Engineer: What is the target, and where does the binder sit on it?

Analyst: It is a TrmB N-terminal domain-containing transcription regulator from the TACK group of archaea, possibly just one domain of it. The site is mostly helical and rich in charged side chains.

Engineer: The target sequence is: MFNNIWRRSKLSLERVIKALERLGLTRIEAEVYVFTAKNGSQTILELCETLNYSKRQVNATLKTLIEEALITKKGNNYHAIPFEKALELLIEREKQEAQFVQERKEELLANWSKEK

The starting design, a 94-residue minibinder, is: GERAVELAHDRFAVAARRIRRRMEAIVDDPGLSRAEKRRRVKALARERDRRQAEVEGLAIRVFGGPNNRNAKWWVWRVRRVSGRRTNELEDEVE

Structure prediction before any mutation:
């Protein structure tokens, strides 16, 4: 049994974690982001020990979160952008995806009909 | 225009899928040492990064700067093309 403190915190933050998953993050990505946003900057070792994931899992996850612009690296420390900004960013990305398709709806329907 | 960015993004998506499959083959090859796997995967990652930068640059030029809302959105879309699996493959040989 590792990190009972995080287990209790994760239960209270489950709706937040699930919302991030619905916005496209994996479970481990959502947990890493939320823990870092709540508790301040983290090292890889701190994340592995607290969240009970392997170093390989944490490394790959941090690379993805940096690519998503949700976490930044400064030396050996990883910093989460504030939750409010992360939520706005993720929601805006979903809106832009939908808007892109919506703007082309008539073209897509016409192309579909041509290919019958 | 945005159509040119979309076409470049889609062409990059095809190239990135081929690069990922080559990385998978390298990682899974029992005949290669870990050092050789790392060397070959890093070479593919550099090619992926070069192609990615070209498409990001095009998006920035088409939309008039890196801070434009559409430029930011296309840059993000391009960065996610390689996906989580590629990050896992690169880390496996480190």
């Amino acid at each position: 049994m590792f990190n009972n403190i995080w287990r209790r915190s994760k239960l209270s933050l489950e709706r937040v974690i699930k919302a991030l998953e619905r916005l496209g993050l994996t479970r481990i990505e959502a947990e890493v982001y939320v823990f870092t946003a709540k508790n301040g900057s983290q090292t890889i070792l701190e994340l592995c020990e607290t969240l009970n994931y392997s170093k390989r899992q944490v490394n790959a996850t941090l690379k993805t979160l940096i690519e998503e612009a949700l976490i930044t690296k400064k030396g050996n420390n990883y910093h989460a952008i504030p939750f409010e900004k992360a939520l706005e960013l993720l929601i805006e990305r979903e809106k832009q995806e939908a808007q892109f398709v919506q703007e082309r709806k008539e073209e897509l329907l016409a192309n579909w009909s041509k290919e019958k | 225009g945005e159509r040119a960015v979309e076409l470049a993004h889609d062409r990059f998506a095809v190239a990135a899928r081929r690069i990922r499959r080559r990385m998978e083959a390298i990682v899974d090859d029992p005949g290669l040492s870990r050092a050789e796997k790392r060397r070959r995967v890093k070479a593919l990652a550099r090619e992926r990064d070069r192609r990615q930068a070209e498409v990001e640059g095009l998006a920035i030029r088409v939309f008039g700067g890196p801070n434009n809302r559409n430029a930011k959105w296309w840059v993000w879309r391009v960065r996610r093309v390689s996906g989580r699996r590629t990050n896992e493959l690169e880390d496996e040989v480190e």

How do they meet?

Analyst: Mainly through the binder's third helix, with help from its first. Every structure and binding effect here comes from computation rather than measurement.

Engineer: The starting design is the current lead, and the first trial is Glu2Asp + Arg69Lys + Arg77Tyr + Arg84Phe. What happens?

Analyst: The original residues form salt bridges with the target's Arg104, Glu92, Glu97 and Glu29, respectively. Binder Arg84 also rests against target Thr26 and hydrogen-bonds to the Gly24 backbone. The variant is expected to be a weaker binder and has no reliable placement. Removing positive charges that face glutamates may be the cost, but no single swap can be blamed.

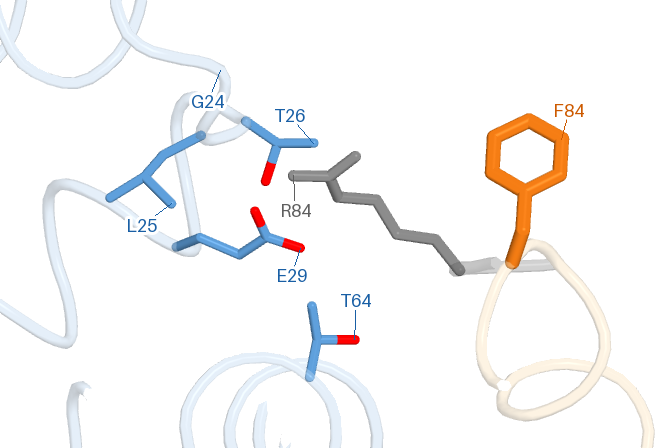
Arg84Phe overlaid on the earlier design's pose, with the old side chain gray, the new one orange, and target residues including Gly24, Thr26 and Glu29 blue. The close-ups each come from a single predicted structure, whose polar contacts are dashed; the discussion ignores those that don't recur across predictions.

Engineer: What about Arg69Ile alone?

Analyst: Arg69, on the binder's third helix, pairs with target Glu92 and lies against Gln96. Computed binding goes down, and the binder's position becomes uncertain. Isoleucine is short, branched and uncharged, so it probably cannot serve this polar patch.

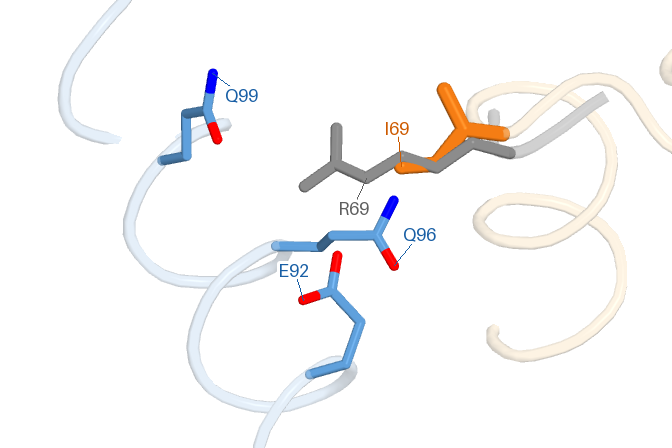
Arg69Ile overlaid on the earlier design's pose, near target Glu92, Gln96 and Gln99.

Engineer: How does Glu6Phe + Asn70Ala + Trp73Phe + Arg80Lys fare?

Analyst: Binder Glu6 touches target Phe100, and Trp73 spreads across target Gln96, Glu97 and Phe100. Asn70 grazes target Gln96, while Arg80 brushes target Glu68 and Glu97. The modelled interaction gets weaker, with no dependable pose. A smaller ring at position 73 may cover less surface, though the other swaps could matter as much.

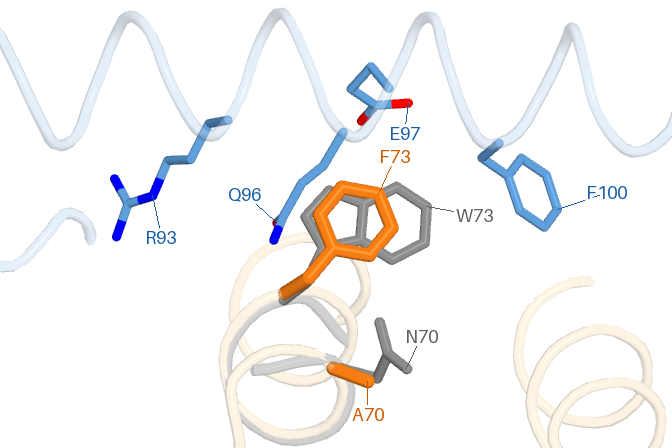
Trp73Phe and Asn70Ala beside target Arg93, Gln96, Glu97 and Phe100.

Engineer: And Arg79Lys?

Analyst: Arg79, on the third helix, only just reaches target Glu67. Computed binding is essentially unchanged. Lysine keeps both the charge and the light touch, which probably explains the tolerance. The swap is not kept.

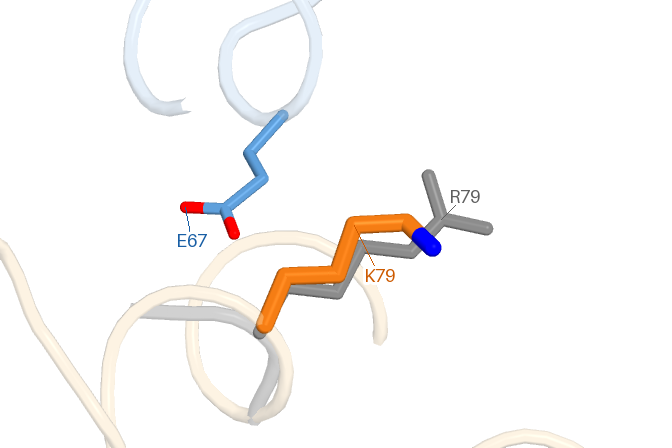
Arg79Lys next to target Glu67.

Engineer: What does Arg79Lys + Asn87His do?

Analyst: Besides that light contact from Arg79, binder Asn87 hydrogen-bonds to target Thr64 and Glu67 and leans on Lys63. The predicted effect is negative, and no trustworthy pose emerges. Since Arg79Lys alone is neutral, histidine is the likely cause. Its ring may not fit where the small amide makes its hydrogen bonds.

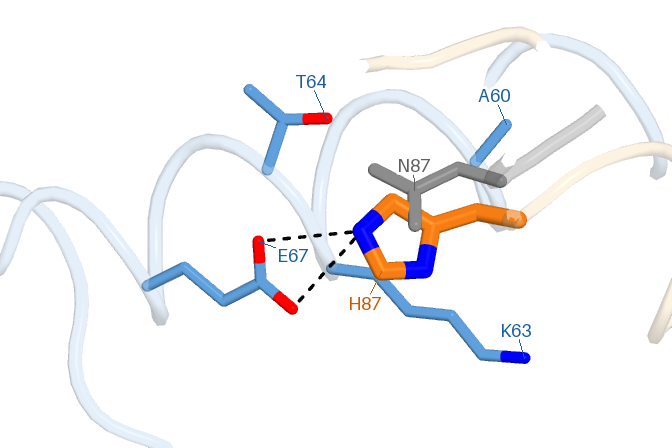
Asn87His among target Ala60, Lys63, Thr64 and Glu67.

Engineer: What comes of Asp91Ala?

Analyst: Asp91, near the end of the third helix, touches target Asn59 and forms a salt bridge with Lys63. Computed binding goes up, making this the current lead. Ala91 now sits against target Arg56, and binder Arg48 ends up near target Lys63, a like charge. Those contacts do not readily explain the gain, though alanine's greater preference for helices may contribute.

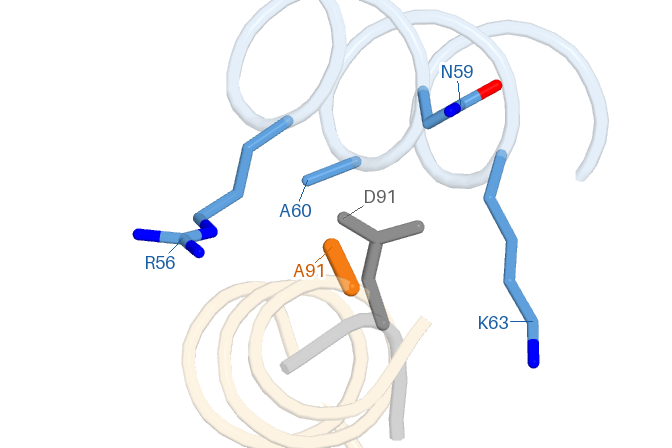
Asp91Ala with target Arg56, Asn59, Ala60 and Lys63.

Engineer: On that design, what about Glu2Gln + Arg3Leu + Arg34Asn + Glu88Thr?

Analyst: On the first helix, Glu2 and Arg3 pair with target Arg104 and Glu107. Binder Arg34 lies near target Arg56, and Glu88 skims target Ala60. The modelled interaction gets weaker. Gln2 merely grazes target Phe100, Leu3 and Asn34 have no lasting contact, and Thr88 still skims Ala60. Losing both first-helix salt bridges may outweigh new ones from binder Arg80 and Arg84 to target Glu68.

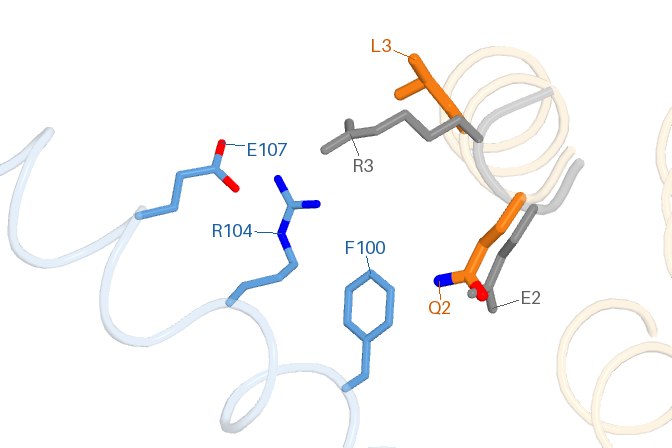
Glu2Gln and Arg3Leu near target Phe100, Arg104 and Glu107.

Engineer: How does Gln52Arg turn out?

Analyst: Gln52 sits on the second helix without a stable target contact. The predicted effect is strongly positive, and the swap joins the current lead. Arg52 forms a salt bridge with target Glu67, apparently supplying the reach and charge that glutamine lacks. Nearby, binder Arg79 gains a hydrogen bond to the Glu67 backbone, although Trp76 loses its own to target Glu68.

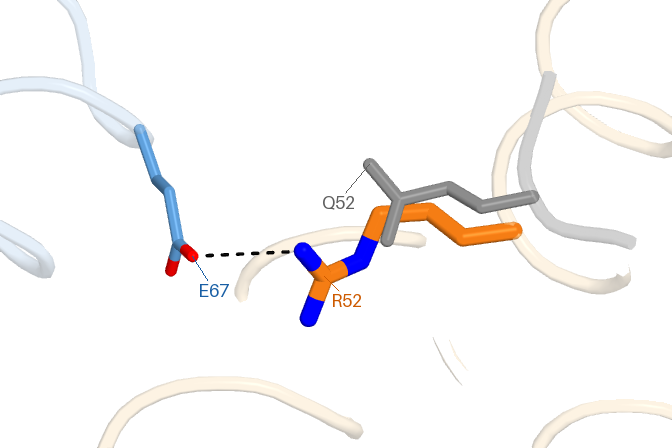
Gln52Arg beside target Glu67.

Engineer: What happens with Glu2Asp + Ala4Ile?

Analyst: Glu2 pairs with target Arg104 but also lies near the negative Glu103, while Ala4 has no regular target partner. This variant is expected to be a stronger binder, so both swaps carry forward. Asp2 keeps the salt bridge while avoiding Glu103, Ile4 makes no steady contact, and binder Arg80 gains a bridge to target Glu68. This trial alone cannot apportion the credit.

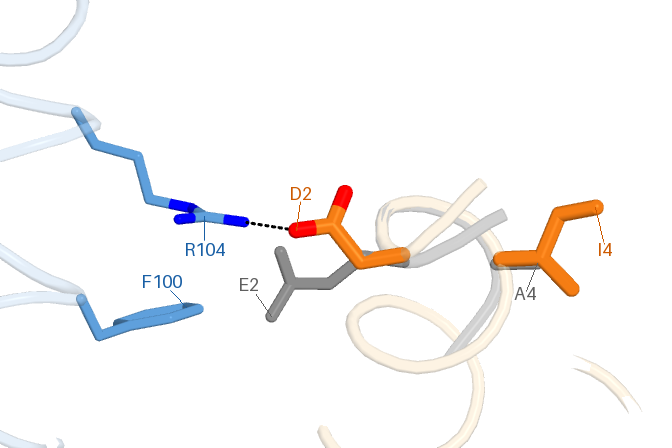
Glu2Asp and Ala4Ile with target Phe100 and Arg104.

Engineer: And Asp2Glu, with Ile4 left in place?

Analyst: Asp2 starts out bridged to target Arg104. The modelled interaction stays about the same, so the current lead keeps aspartate. Glu2 loses the bridge here and approaches target Glu103, at no evident cost. That points to Ala4Ile as the source of the previous gain, perhaps through the binder's own packing.

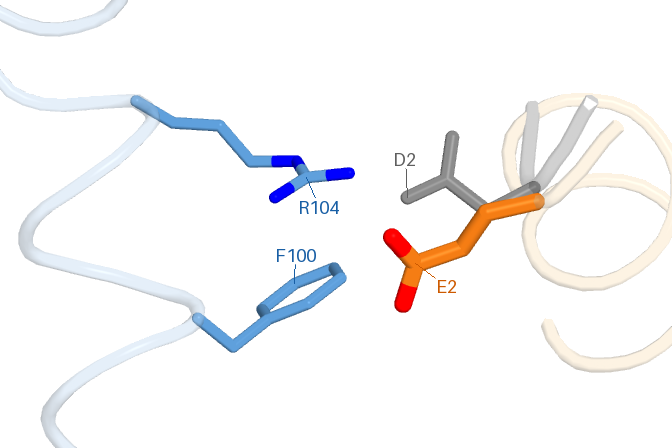
Asp2Glu near target Phe100 and Arg104.

Engineer: What is the effect of Arg3Glu + Arg79Glu?

Analyst: Arg3 pairs with target Glu107, and Arg79 lies against target Glu67, hydrogen-bonding to its backbone. Computed binding goes down sharply. Glu3 has no stable partner, and Glu79 puts a negative charge beside Glu67. Both reversals plausibly disagree with these acidic patches, but their shares are unknown.

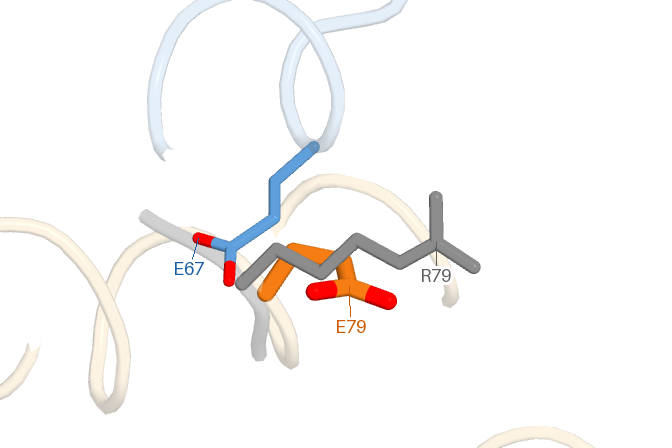
Arg79Glu next to target Glu67.

Engineer: What about Gly1Asn?

Analyst: Gly1, at the binder's tip, has no consistent contact with the target. The predicted effect is neutral. Asparagine finds no partner either, which is probably why, and glycine stays.

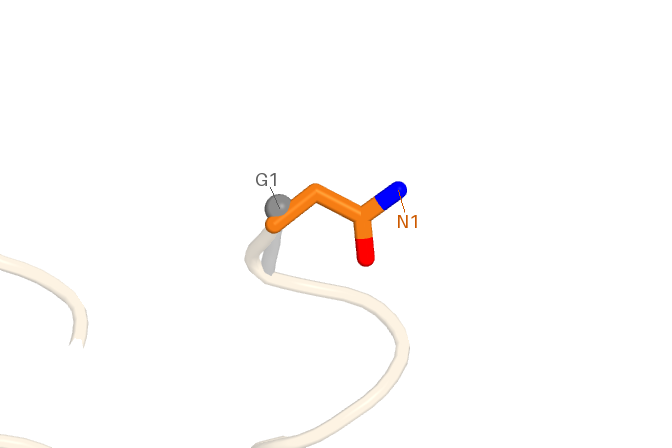
Gly1Asn, with no target residue close enough to draw.

Engineer: How does Glu88Asp do?

Analyst: Glu88, on the third helix, makes glancing contact with target Ala60. The variant is expected to be a weaker binder. Asp88 touches Ala60 just as lightly, so the contacts offer no explanation. Aspartate's poorer fit in helices is one possibility.

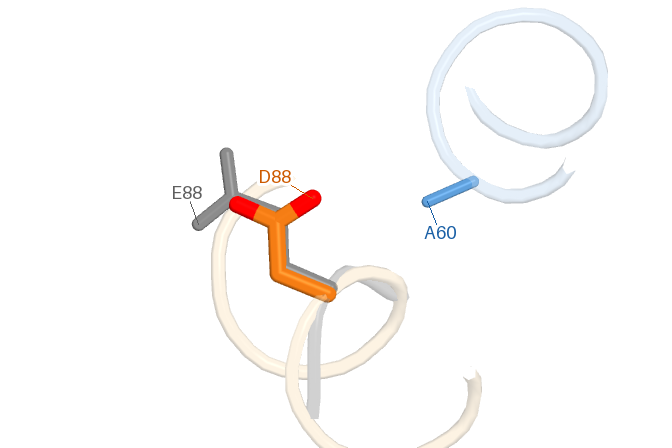
Glu88Asp beside target Ala60.

Engineer: And Arg80Gln?

Analyst: In the current lead, Arg80 reaches from the third helix to form a salt bridge with target Glu68. The modelled interaction gets much weaker. Gln80 hardly reaches Glu68, and binder Trp76 stops packing against that residue too. A neutral amide apparently cannot replace the long, charged side chain here.

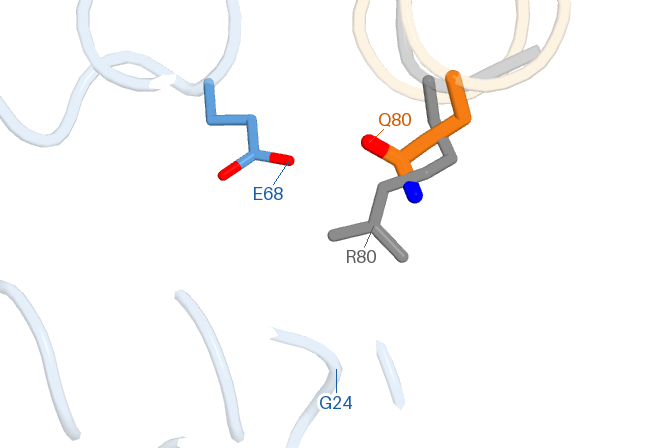
Arg80Gln with target Gly24 and Glu68.

Engineer: What does Arg52Met do?

Analyst: Arg52 provides the second helix's salt bridge to target Glu67. The predicted effect is strongly negative. Met52 makes no lasting contact, and binder Trp76 trades packing against target Glu68 for a hydrogen bond. Glutamine and methionine are both fairly long but neutral, so arginine's charge probably matters at this position.

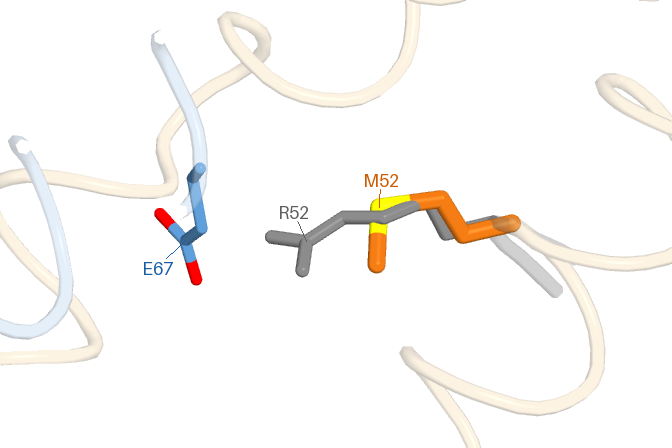
Arg52Met near target Glu67.

Engineer: What comes of Lys42Arg + Gly83Ser?

Analyst: Lys42, on the second helix, has no steady target partner, and Gly83, on the third, brushes target Thr64 and Glu67. Computed binding goes down. Arg42 remains unengaged, while Ser83 adds a hydrogen bond to Glu67. However, the bridge from binder Arg80 to target Glu68 disappears. That may be a poor exchange, though neither swap is tested alone.

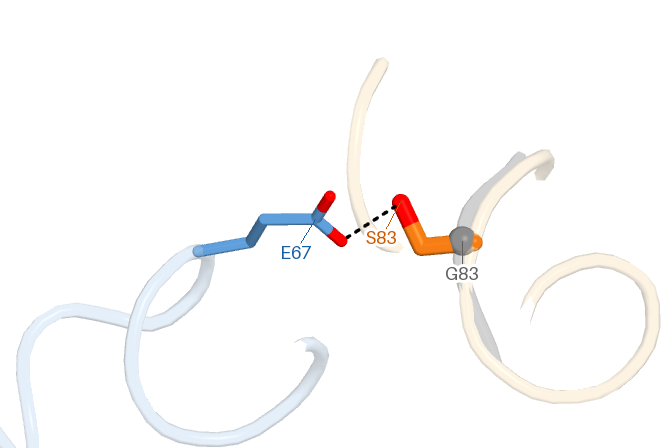
Gly83Ser beside target Glu67.

Engineer: How about Trp76Asn + Arg80Met + Arg84Thr + Ala91Gln?

Analyst: All sit on the third helix. Trp76 covers target Glu68, Arg93 and Glu97, and Arg80 pairs with Glu68. Arg84 engages target Gly24, Thr26 and Glu29, while Ala91 meets target Arg56. The result is expected to be a far weaker binder and cannot be placed with confidence. Removing a broad ring and two charges together probably strips away too much interface.

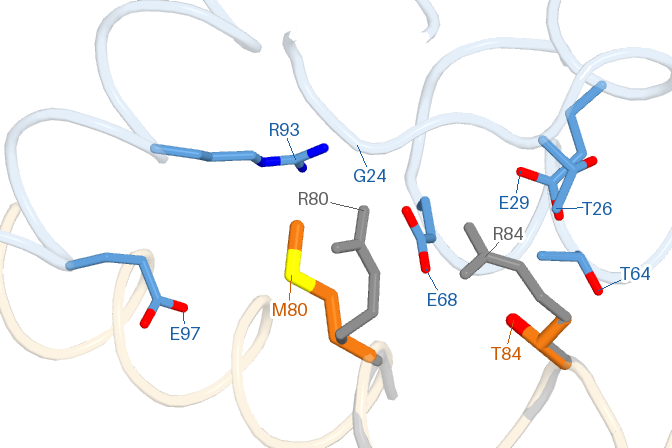
Arg84Thr and Arg80Met overlaid on the earlier design's pose, near target residues including Gly24, Thr26, Glu29 and Glu68.

Engineer: What happens with Asp2Glu + His9Phe + Arg20Glu + Glu88Leu?

Analyst: Asp2 pairs with target Arg104, His9 and Arg20 on the first helix have no stable target contacts, and Glu88 skims target Ala60. The modelled interaction gets stronger, and all four swaps are kept. Leu88 packs against Ala60, and Glu2 holds Arg104 despite lying near target Glu103. Phe9 and Glu20 stay unengaged, while binder Trp76 and Arg80 add contacts with target Glu68. Leucine against alanine is a plausible hydrophobic gain, but it is not isolated.

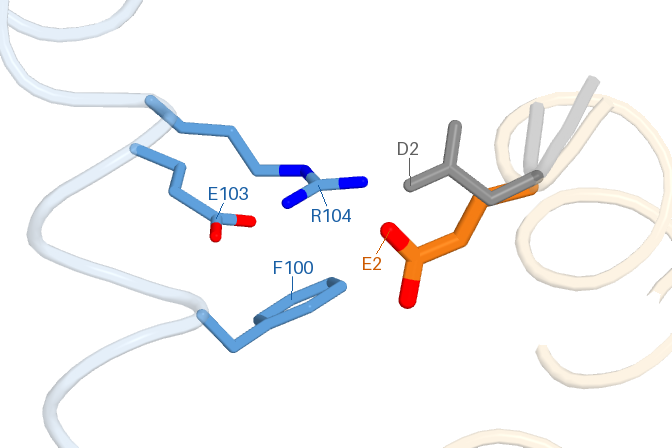
Asp2Glu with target Phe100, Glu103 and Arg104.

Engineer: Which design is best overall?

Analyst: That one, which is predicted to bind far more strongly than the start. It carries Ala4Ile + His9Phe + Arg20Glu + Gln52Arg + Glu88Leu + Asp91Ala.

Its sequence is: GERIVELAFDRFAVAARRIERRMEAIVDDPGLSRAEKRRRVKALARERDRRRAEVEGLAIRVFGGPNNRNAKWWVWRVRRVSGRRTNLLEAEVE

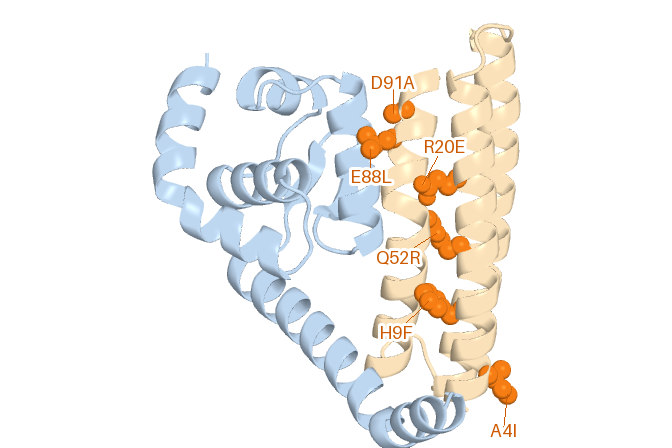
The final complex, with the target pale blue, the binder pale orange, and side chains that differ from the start as orange spheres.

Engineer: So what does this target want from a binder?

Analyst: The predictions favor long, positive side chains facing its glutamates. Single swaps make the clearest case for binder Arg52, Arg80 and Arg69, opposite target Glu67, Glu68 and Glu92. Binder Arg3, Arg77 and Arg84 fit the same pattern, though they are only changed in groups. Position 79 accepts lysine in the starting design.

The favored designs also keep binder Trp73, Trp74 and Trp76 against the target helix running through Arg93 and Phe100, and a small amide at binder position 87 for target Thr64 and Glu67. They have alanine at 91, either acidic residue at 2, and, more tentatively, isoleucine at 4 and leucine at 88.

The predictions argue against neutralizing or reversing the arginines that face glutamates, placing histidine at 87, or using aspartate at 88 or 91.